# Designing a minibinder for a Nitrospirota DUF5666 protein

The target is a DUF5666 domain-containing protein from Nitrospirota.

Target sequence: MMRRLFGILFFLVLFSPVSWAHEGSAHIMGTVTEIAADHVVVQTTDAKTVTIKTTAKTSYRTTKEASSRDALKVGHRVVAEVTKDATGMTASELRFSSVPPKPGAH

Starting binder sequence: SEEEESEVIESILEAYVKYDDEDEFRRAMFRLIDSIESPRLLRLILEIIRINFSGYPRLLRALERRTEARLAQ

The predicted pose of the binder on its target:
């Protein structure tokens, strides 16, 4: 209820129609190709390679439940919810399968 | 509505993660497309798959064909 308060009123008073701070938010679908301490590399479904920063605030989950960074593996299909800024893309959430990735599946 | 659009988007994202086999994903997408009556939501699906699946041209073509067939009904 409260979270569904009429944002237009808040928008007009507190945030102008250009409160697009979350406008850079997007979903990236792809396969993890590299996992490093502070980022992951993803081969996207539109045939690009992107580097996505990860931070202590990044959440990790499967389709079923909350998970951890340790469960994410190279080869996982992933959906990244990202925000974009001048330094690049940062993941707020990474979703992946609860099963280990399989090579060349499909 | 905005909520219906969000539900469609989430269904696609969840199917992508859940089905790591392309044929399983395609079948899940066919079920979603077949369940949607709204031409507006079908056009949203068409937009999403065209933006996101250009790296998988056979899959994209199959999903497009199914969605376009639904729109022709």
């Amino acid at each position: 209820m409260m979270r569904r308060l009429f944002g237009i009123l808040f928008f007009l008073v507190l945030f102008s129609p250009v409160s697009w701070a979350h406008e850079g938010s997007a979903h990236i679908m792809g396969t993890v190709t590299e996992i490093a301490a502070d980022h992951v590399v993803v081969q996207t479904t539109d045939a690009k390679t992107v580097t996505i920063k990860t931070t202590a605030k990044t959440s990790y989950r499967t389709t079923k439940e909350a998970s951890s960074r340790d469960a994410l593996k190279v080869g996982h299909r992933v959906v990244a919810e990202v925000t974009k800024d001048a330094t690049g893309m940062t993941a707020s959430e990474l979703r992946f399968s609860s099963v280990p990735p399989k090579p060349g599946a499909h | 509505s905005e909520e219906e659009e969000s539900e469609v988007i989430e269904s696609i994202l969840e199917a992508y993660v859940k089905y790591d086999d392309e044929d399983e994903f395609r079948r899940a997408m066919f079920r979603l497309i077949d369940s949607i009556e709204s031409p507006r939501l079908l056009r949203l699906i068409l937009e999403i798959i065209r933006i996101n699946f250009s790296g998988y041209p056979r899959l994209l073509r199959a999903l497009e064909r199914r969605t376009e067939a639904r729109l022709a009904q």

All structures, and all judgements of whether a change helps or harms binding, are computed rather than measured.

## Helix 1 and its surroundings

Round 1. What do Y16R and E22Q do to the starting binder?

Prediction: They greatly destabilize the complex and are dropped. Tyr16, in binder helix 1, lies against target Met29, Gly30, Thr45 and Arg77. Arginine loses much of that packing and brings positive charge near target Arg77, a likely source of repulsion. Binder position 22, in helix 2, only grazes the target either way.

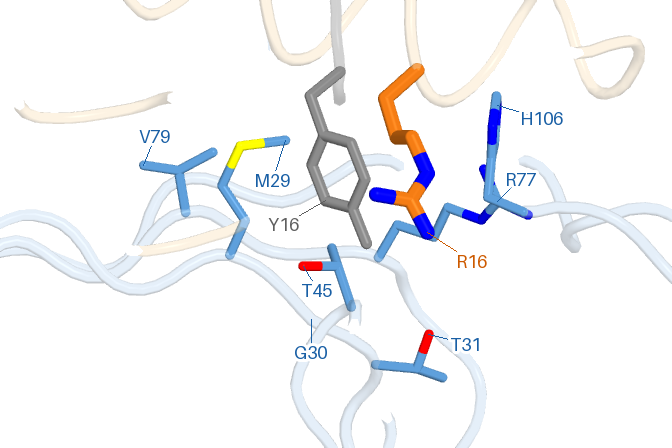
Y16R near target Met29, Gly30 and Arg77, with the old side chain gray, the new one orange and target residues blue. Only one of the repeated predictions is pictured each time, with dashes for its possible hydrogen bonds; the description keeps to bonds found in a majority of the models.

Round 2. What about D23S, in binder helix 2?

Prediction: The modelled interface deteriorates sharply, so Asp23 stays. The binder shifts, but neither side chain touches the target steadily, leaving the result unexplained.

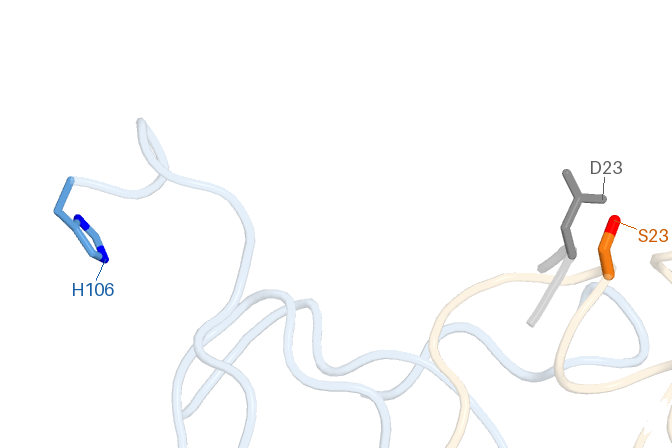
D23S, shown with target His106.

Round 3. How do E3S, E10R and N52A fare together?

Prediction: This is expected to be a much weaker binder and is discarded. Binder Arg10 loses glutamate's salt bridge to target Arg95. In binder helix 3, Ala52 keeps the backbone hydrogen bonds but no longer rests on target Met29. Either loss could matter; binder position 3 makes no steady contact.

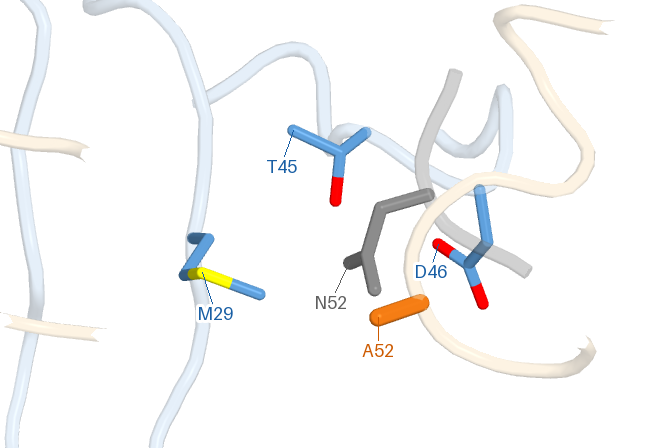
N52A near target Met29, Thr45 and Asp46.

Round 4. What follows from L13W, V17D and F25Y?

Prediction: The complex is strongly destabilized, and none is kept. The binder docks differently, with bulky Trp13 leaving target His27 and reaching Gly30 and Arg77. Binder Asp17 pairs with target Arg77 but gives up valine's packing around Val79 and Phe96, plausibly a poor exchange. Binder Tyr25 has no lasting contact.

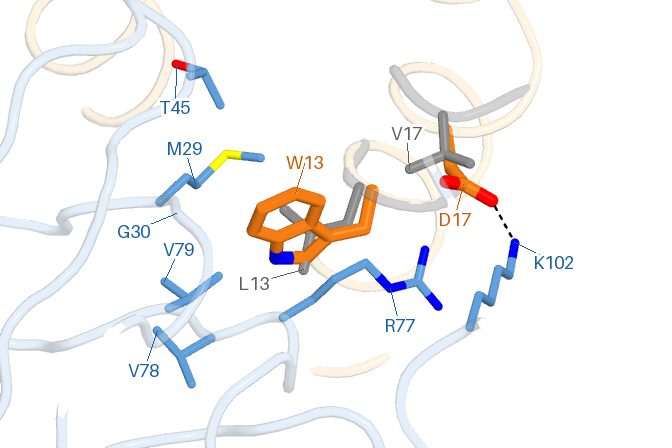
L13W and V17D near target Met29, Arg77 and Val79, with the old binder laid onto the new pose.

Round 5. And L13S alone?

Prediction: The modelled interface is far poorer, so Leu13 stays. This helix 1 leucine covers target His27, Met29 and Val79, whereas serine reaches only Val79. Binder Glu14 also loses its salt bridges. The site appears to need a sizeable hydrophobic side chain.

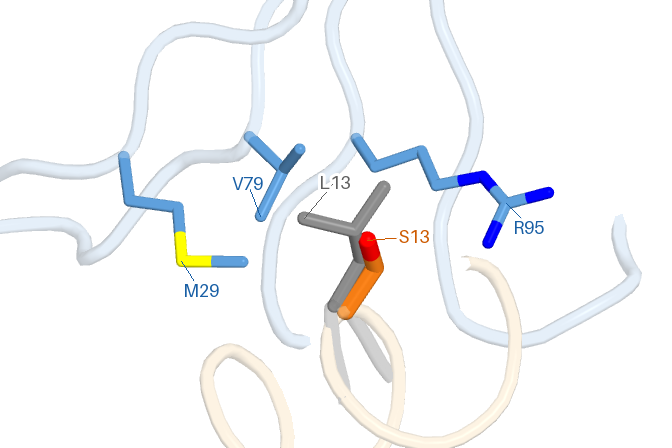
L13S near target Met29, Val79 and Arg95, with the old binder laid onto the new pose.

## The loop after helix 3

Round 6. What does Y56Q do in this binder loop?

Prediction: It stabilizes the complex and gives the new best design so far. Tyrosine simply leans on target Thr45; glutamine hydrogen-bonds to that residue's backbone and to target Asp46. Its amide seems better matched to this polar loop.

The binder also shifts. Its Ile9 settles on target His27 and Val79, and its Ser6 bonds to target Arg95, while its Leu13 leaves target His27 and Met29.

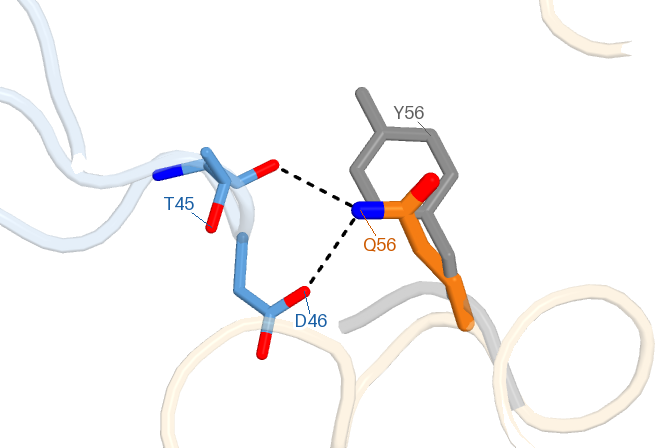
Y56Q beside target Thr45 and Asp46, with the old binder laid onto the new pose.

Round 7. What happens when I9E, F53L and S54D are added?

Prediction: The modelled interface deteriorates badly, and all are dropped. Binder Glu9 abandons isoleucine's packing, and the smaller Leu53 loses target Met29. Binder Asp54 sits against target Asp46 without serine's hydrogen bonds. Lost nonpolar contact and neighbouring acids may both contribute.

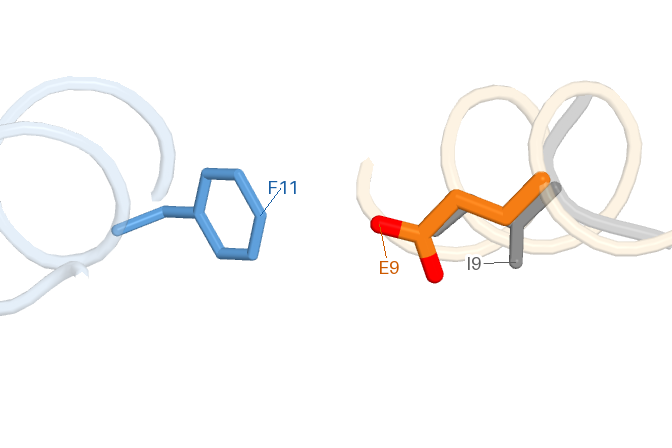
I9E, shown with target Phe11, with the old binder laid onto the new pose.

Round 8. How do Y16E and S54I compare with the best design so far?

Prediction: They are expected to give a far weaker binder and are set aside. Binder Glu16 forms a salt bridge with target Arg77 but loses the ring's broad packing. Binder Ile54, lacking a hydroxyl, lets go of target Asp46. The charge pair apparently cannot offset these losses.

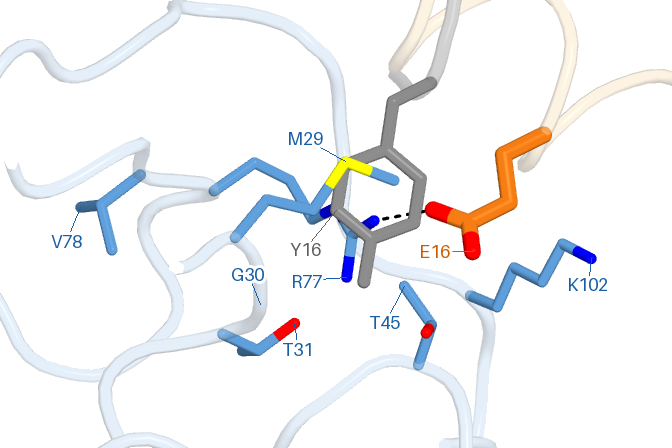
Y16E near target Met29, Gly30, Arg77 and Lys102.

## Helices against the target's strands

Round 9. What comes of E10N, I12F and L44M?

Prediction: They strongly destabilize the complex and are not retained. Binder Asn10 trades contact with target Thr63 for a hydrogen bond to Arg95. Binder Phe12 touches target Met29 as isoleucine does, while Met44, in helix 3, loses a faint contact with target His27. The binder shifts and its Ile9 loses its packing, with no single change clearly responsible.

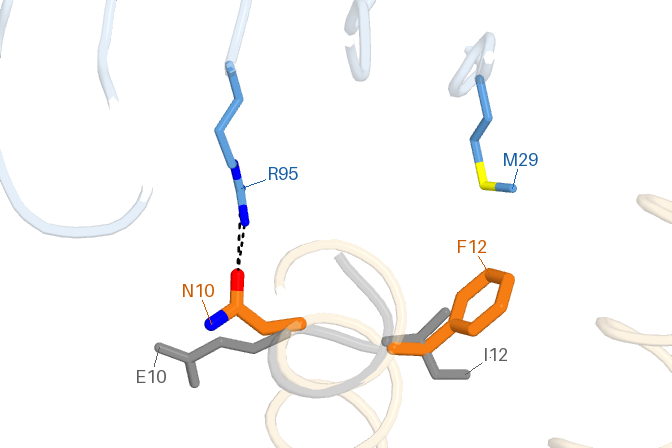
E10N and I12F near target Met29 and Arg95, with the old binder laid onto the new pose.

Round 10. What about E10I with L13W?

Prediction: A much weaker binder is expected, so both are dropped. No reliable bound arrangement emerges. In the best design so far, binder Leu13 nestles among target Arg77, Val78, Val79, Arg95 and Phe96, where tryptophan may be too large. Isoleucine also removes the polar group from binder position 10, beside target Thr63.

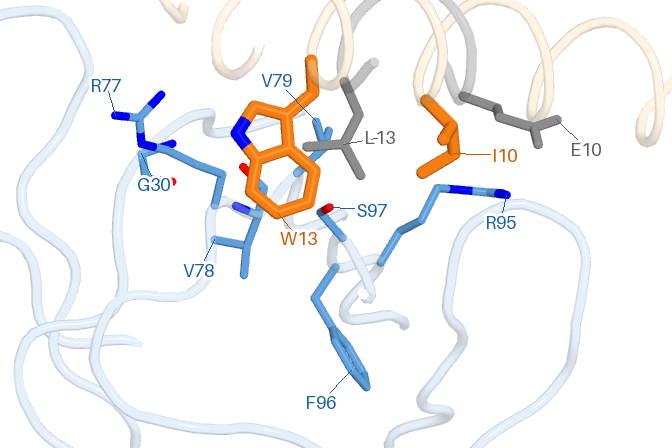
L13W and E10I near target Val79, Arg95 and Phe96, with the variant laid onto the earlier pose.

Round 11. How do V17D, N52I and G55Y fare?

Prediction: The complex is greatly destabilized, and the set is discarded. The model cannot place this binder with confidence. Binder Val17 ordinarily packs against target Arg77 and Ser97, and Gly55 bonds through its backbone to target Asp46. Isoleucine cannot reproduce the side-chain hydrogen bonds from binder Asn52 to the backbone of target His27 and Met29, one possible cause.

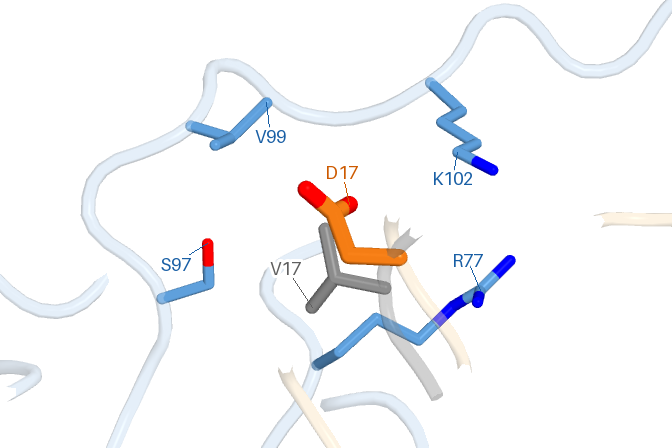
V17D near target Arg77 and Ser97, with the variant laid onto the earlier pose.

Round 12. What do L13D and Y16H do?

Prediction: The modelled interface worsens considerably, and neither is kept. Binder Asp13 gains polar links to target His27 and Arg95 but sheds most of leucine's packing. Binder His16 preserves much of tyrosine's contact and bonds to the target backbone. Extra polar bonds seem a poor substitute for hydrophobic coverage here.

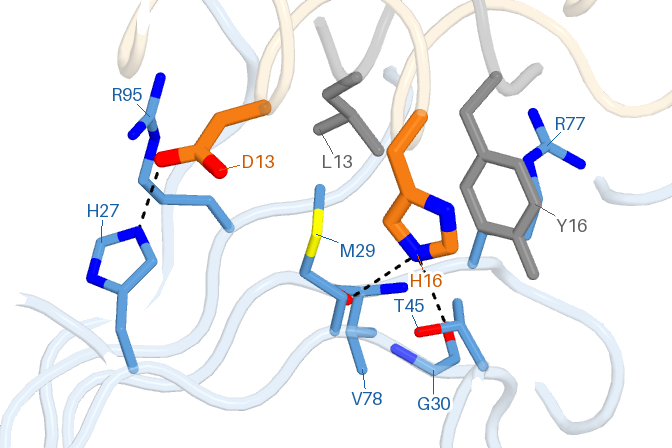
Y16H and L13D near target His27, Gly30, Arg77 and Arg95.

Round 13. And I9V, E14V and D20Y?

Prediction: This variant is expected to bind far more weakly and is left behind. The shorter binder Val9 no longer reaches target Val79, while Val14 still touches target Thr63. In the loop after helix 1, binder Tyr20 replaces a salt bridge to target Arg77 with packing on Arg77, Pro101 and Lys102. Either lost contact could be costly.

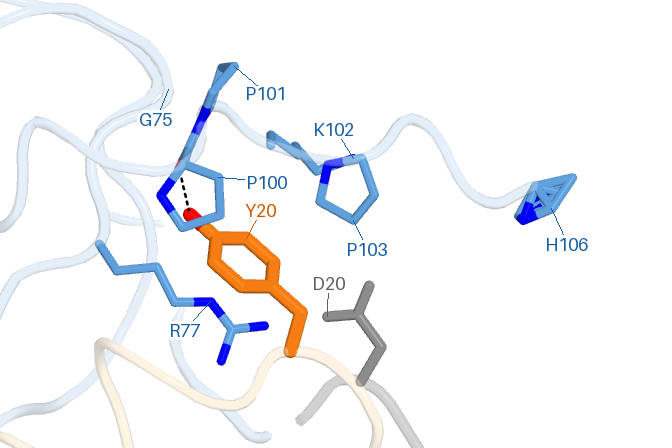
D20Y near target Arg77, Pro101 and Lys102.

Round 14. What follows from E2R, Y16F and L44F?

Prediction: They stabilize the complex, and all join the best design so far. Binder Arg2 makes a new salt bridge to target Glu81, and Phe44 packs on target His27, which leucine only brushes. Binder Phe16 keeps tyrosine's contacts, suggesting that the ring matters more than the hydroxyl. The gain cannot be assigned to one change.

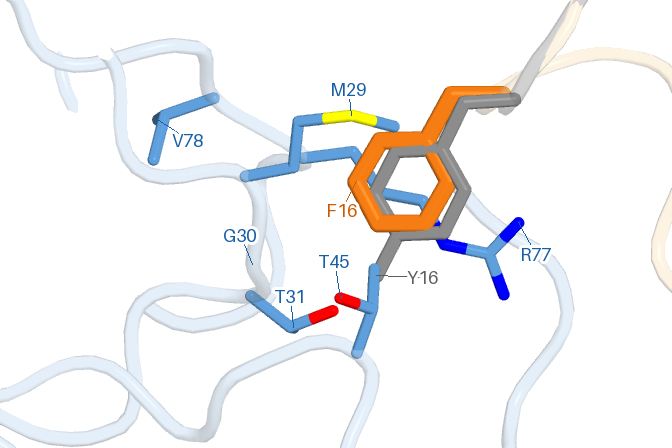
Y16F near target Met29, Gly30, Thr45 and Arg77.

Round 15. What happens with F16R, I51F and S54D?

Prediction: The modelled interface deteriorates steeply, so all are dropped. Binder Arg16 keeps only the packing on target Met29 and again puts like charge near Arg77. Binder Asp54 pairs with target Lys48 but sits close to the negative Asp46. Repulsion may outweigh that pairing and binder Phe51's packing on target Ile28.

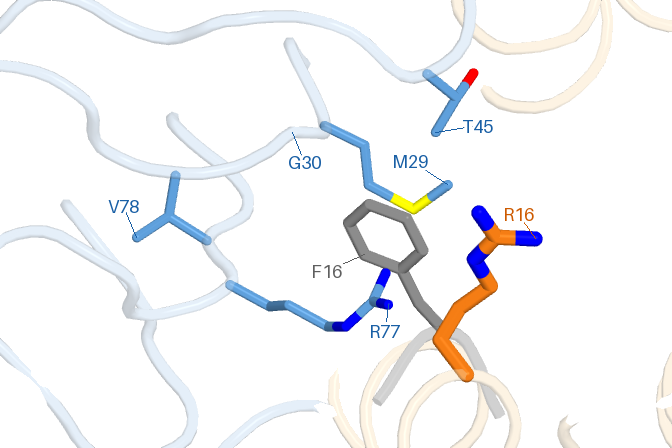
F16R near target Met29, Gly30 and Arg77.

## Polar contacts around the hydrophobic patch

Round 16. How do S6W, E10Q and N52T fare?

Prediction: They heavily destabilize the complex and are discarded. The binder adopts a different orientation. Its Trp6 and Gln10 lose the hydrogen bond and salt bridge to target Arg95, and its Thr52 lacks asparagine's bonds to target His27 and Met29. These links probably help position both helices.

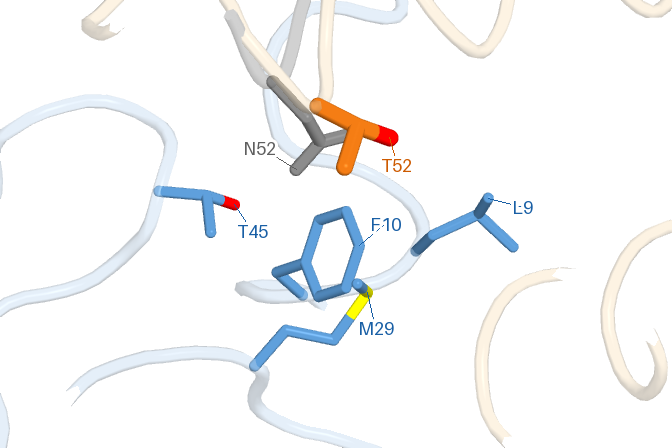
N52T near target Met29 and Thr45, with the old binder laid onto the new pose.

Round 17. What about D20G and G55R, both in binder loops?

Prediction: A considerably weaker binder is expected, and neither is adopted. Binder Gly20 forfeits salt bridges to target Arg77 and Lys102. Binder Arg55 touches target Asp46 and Ala47 but loses glycine's backbone hydrogen bond and forms no salt bridge. The binder shifts, perhaps because both loops lose anchorage.

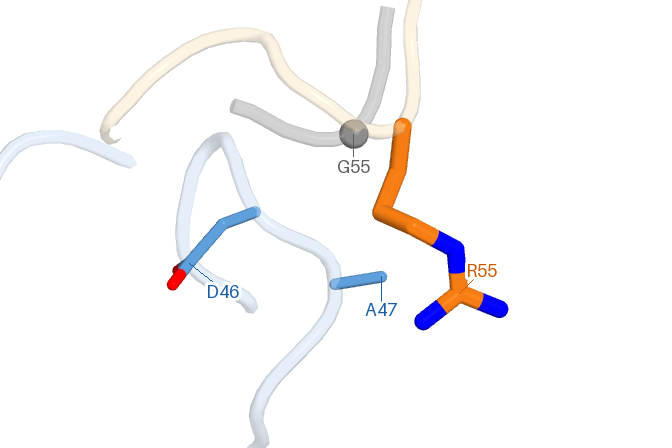
G55R beside target Asp46 and Ala47.

Round 18. What does N52S do alone?

Prediction: It greatly destabilizes the complex, so Asn52 stays. No dependable binding arrangement is found. Serine is polar, but probably too short to replace an amide that bonds to the backbone of target His27 and Met29 while packing on Ile28 and Met29.

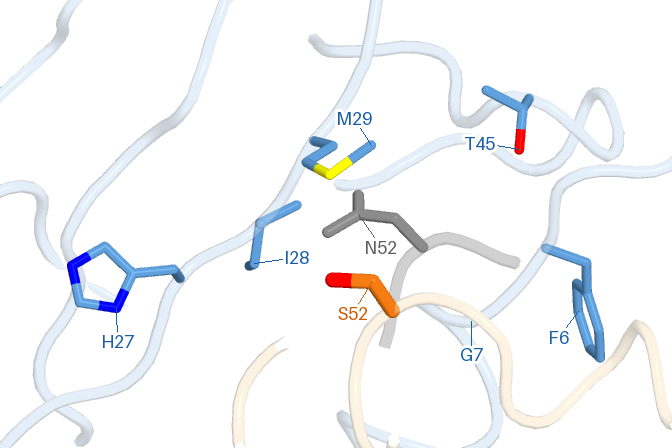
N52S near target His27, Ile28 and Met29.

Round 19. What comes of E10N with I49V?

Prediction: The modelled interface improves, and both are kept. Binder Asn10 exchanges glutamate's salt bridge for hydrogen bonds to target Arg95 and the Thr63 backbone. Binder Glu14 also bonds to target Thr63, although binder Arg2 loses its salt bridge. Binder position 49, in helix 3, has no steady contact before or after but could act indirectly. E10N also belongs to the unfavourable set in round 9, so its value may depend on the surrounding sequence.

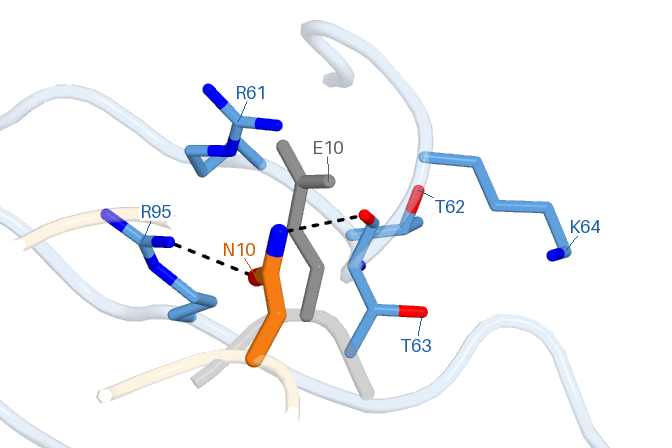
E10N near target Thr63 and Arg95.

## What the target wants

The best design overall carries E2R, E10N, Y16F, L44F, I49V and Y56Q. It has a confidently modelled interface and is expected to be a much stronger binder than the start.

Final binder sequence: SREEESEVINSILEAFVKYDDEDEFRRAMFRLIDSIESPRLLRFILEIVRINFSGQPRLLRALERRTEARLAQ

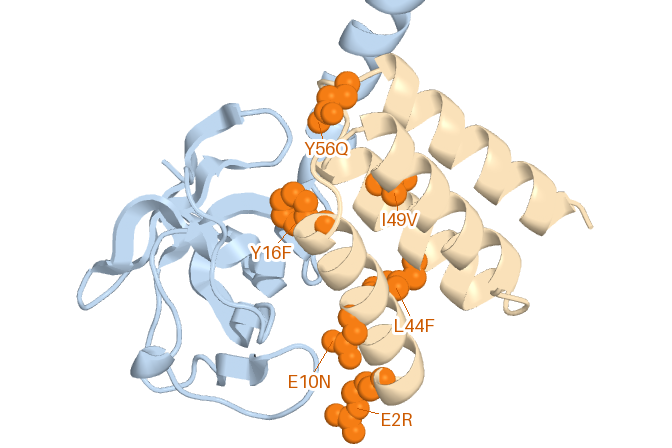
The whole final complex, with the target pale blue, the binder pale orange and side chains that differ from the start as orange spheres.

The predictions favor a hydrophobic face on binder helix 1, covering the target's strands around His27, Met29, Val79 and Phe96. Binder Leu13 is central, flanked by Ile9, Ile12, Val17 and an aromatic ring at position 16. Binder Phe44, Ile48 and Phe53 extend the coverage of target His27 and Met29.

Around this patch, they favor precise polar partners. Binder Asn52 bonds to the target backbone, while binder Ser54, Gly55 and Gln56 hold the target's Thr45–Asp46 loop. Binder Ser6 and Asn10 meet target Arg95, and binder Asp20 pairs with target Arg77.

The predictions disfavor shrinking binder Leu13 to serine or replacing Asn52 or Asp23 with it, each tested alone. Evidence from combined changes is less direct, but argues against charge at binder positions 9, 13, 16 and 17, tryptophan at 13, and an acid at 54 beside target Asp46.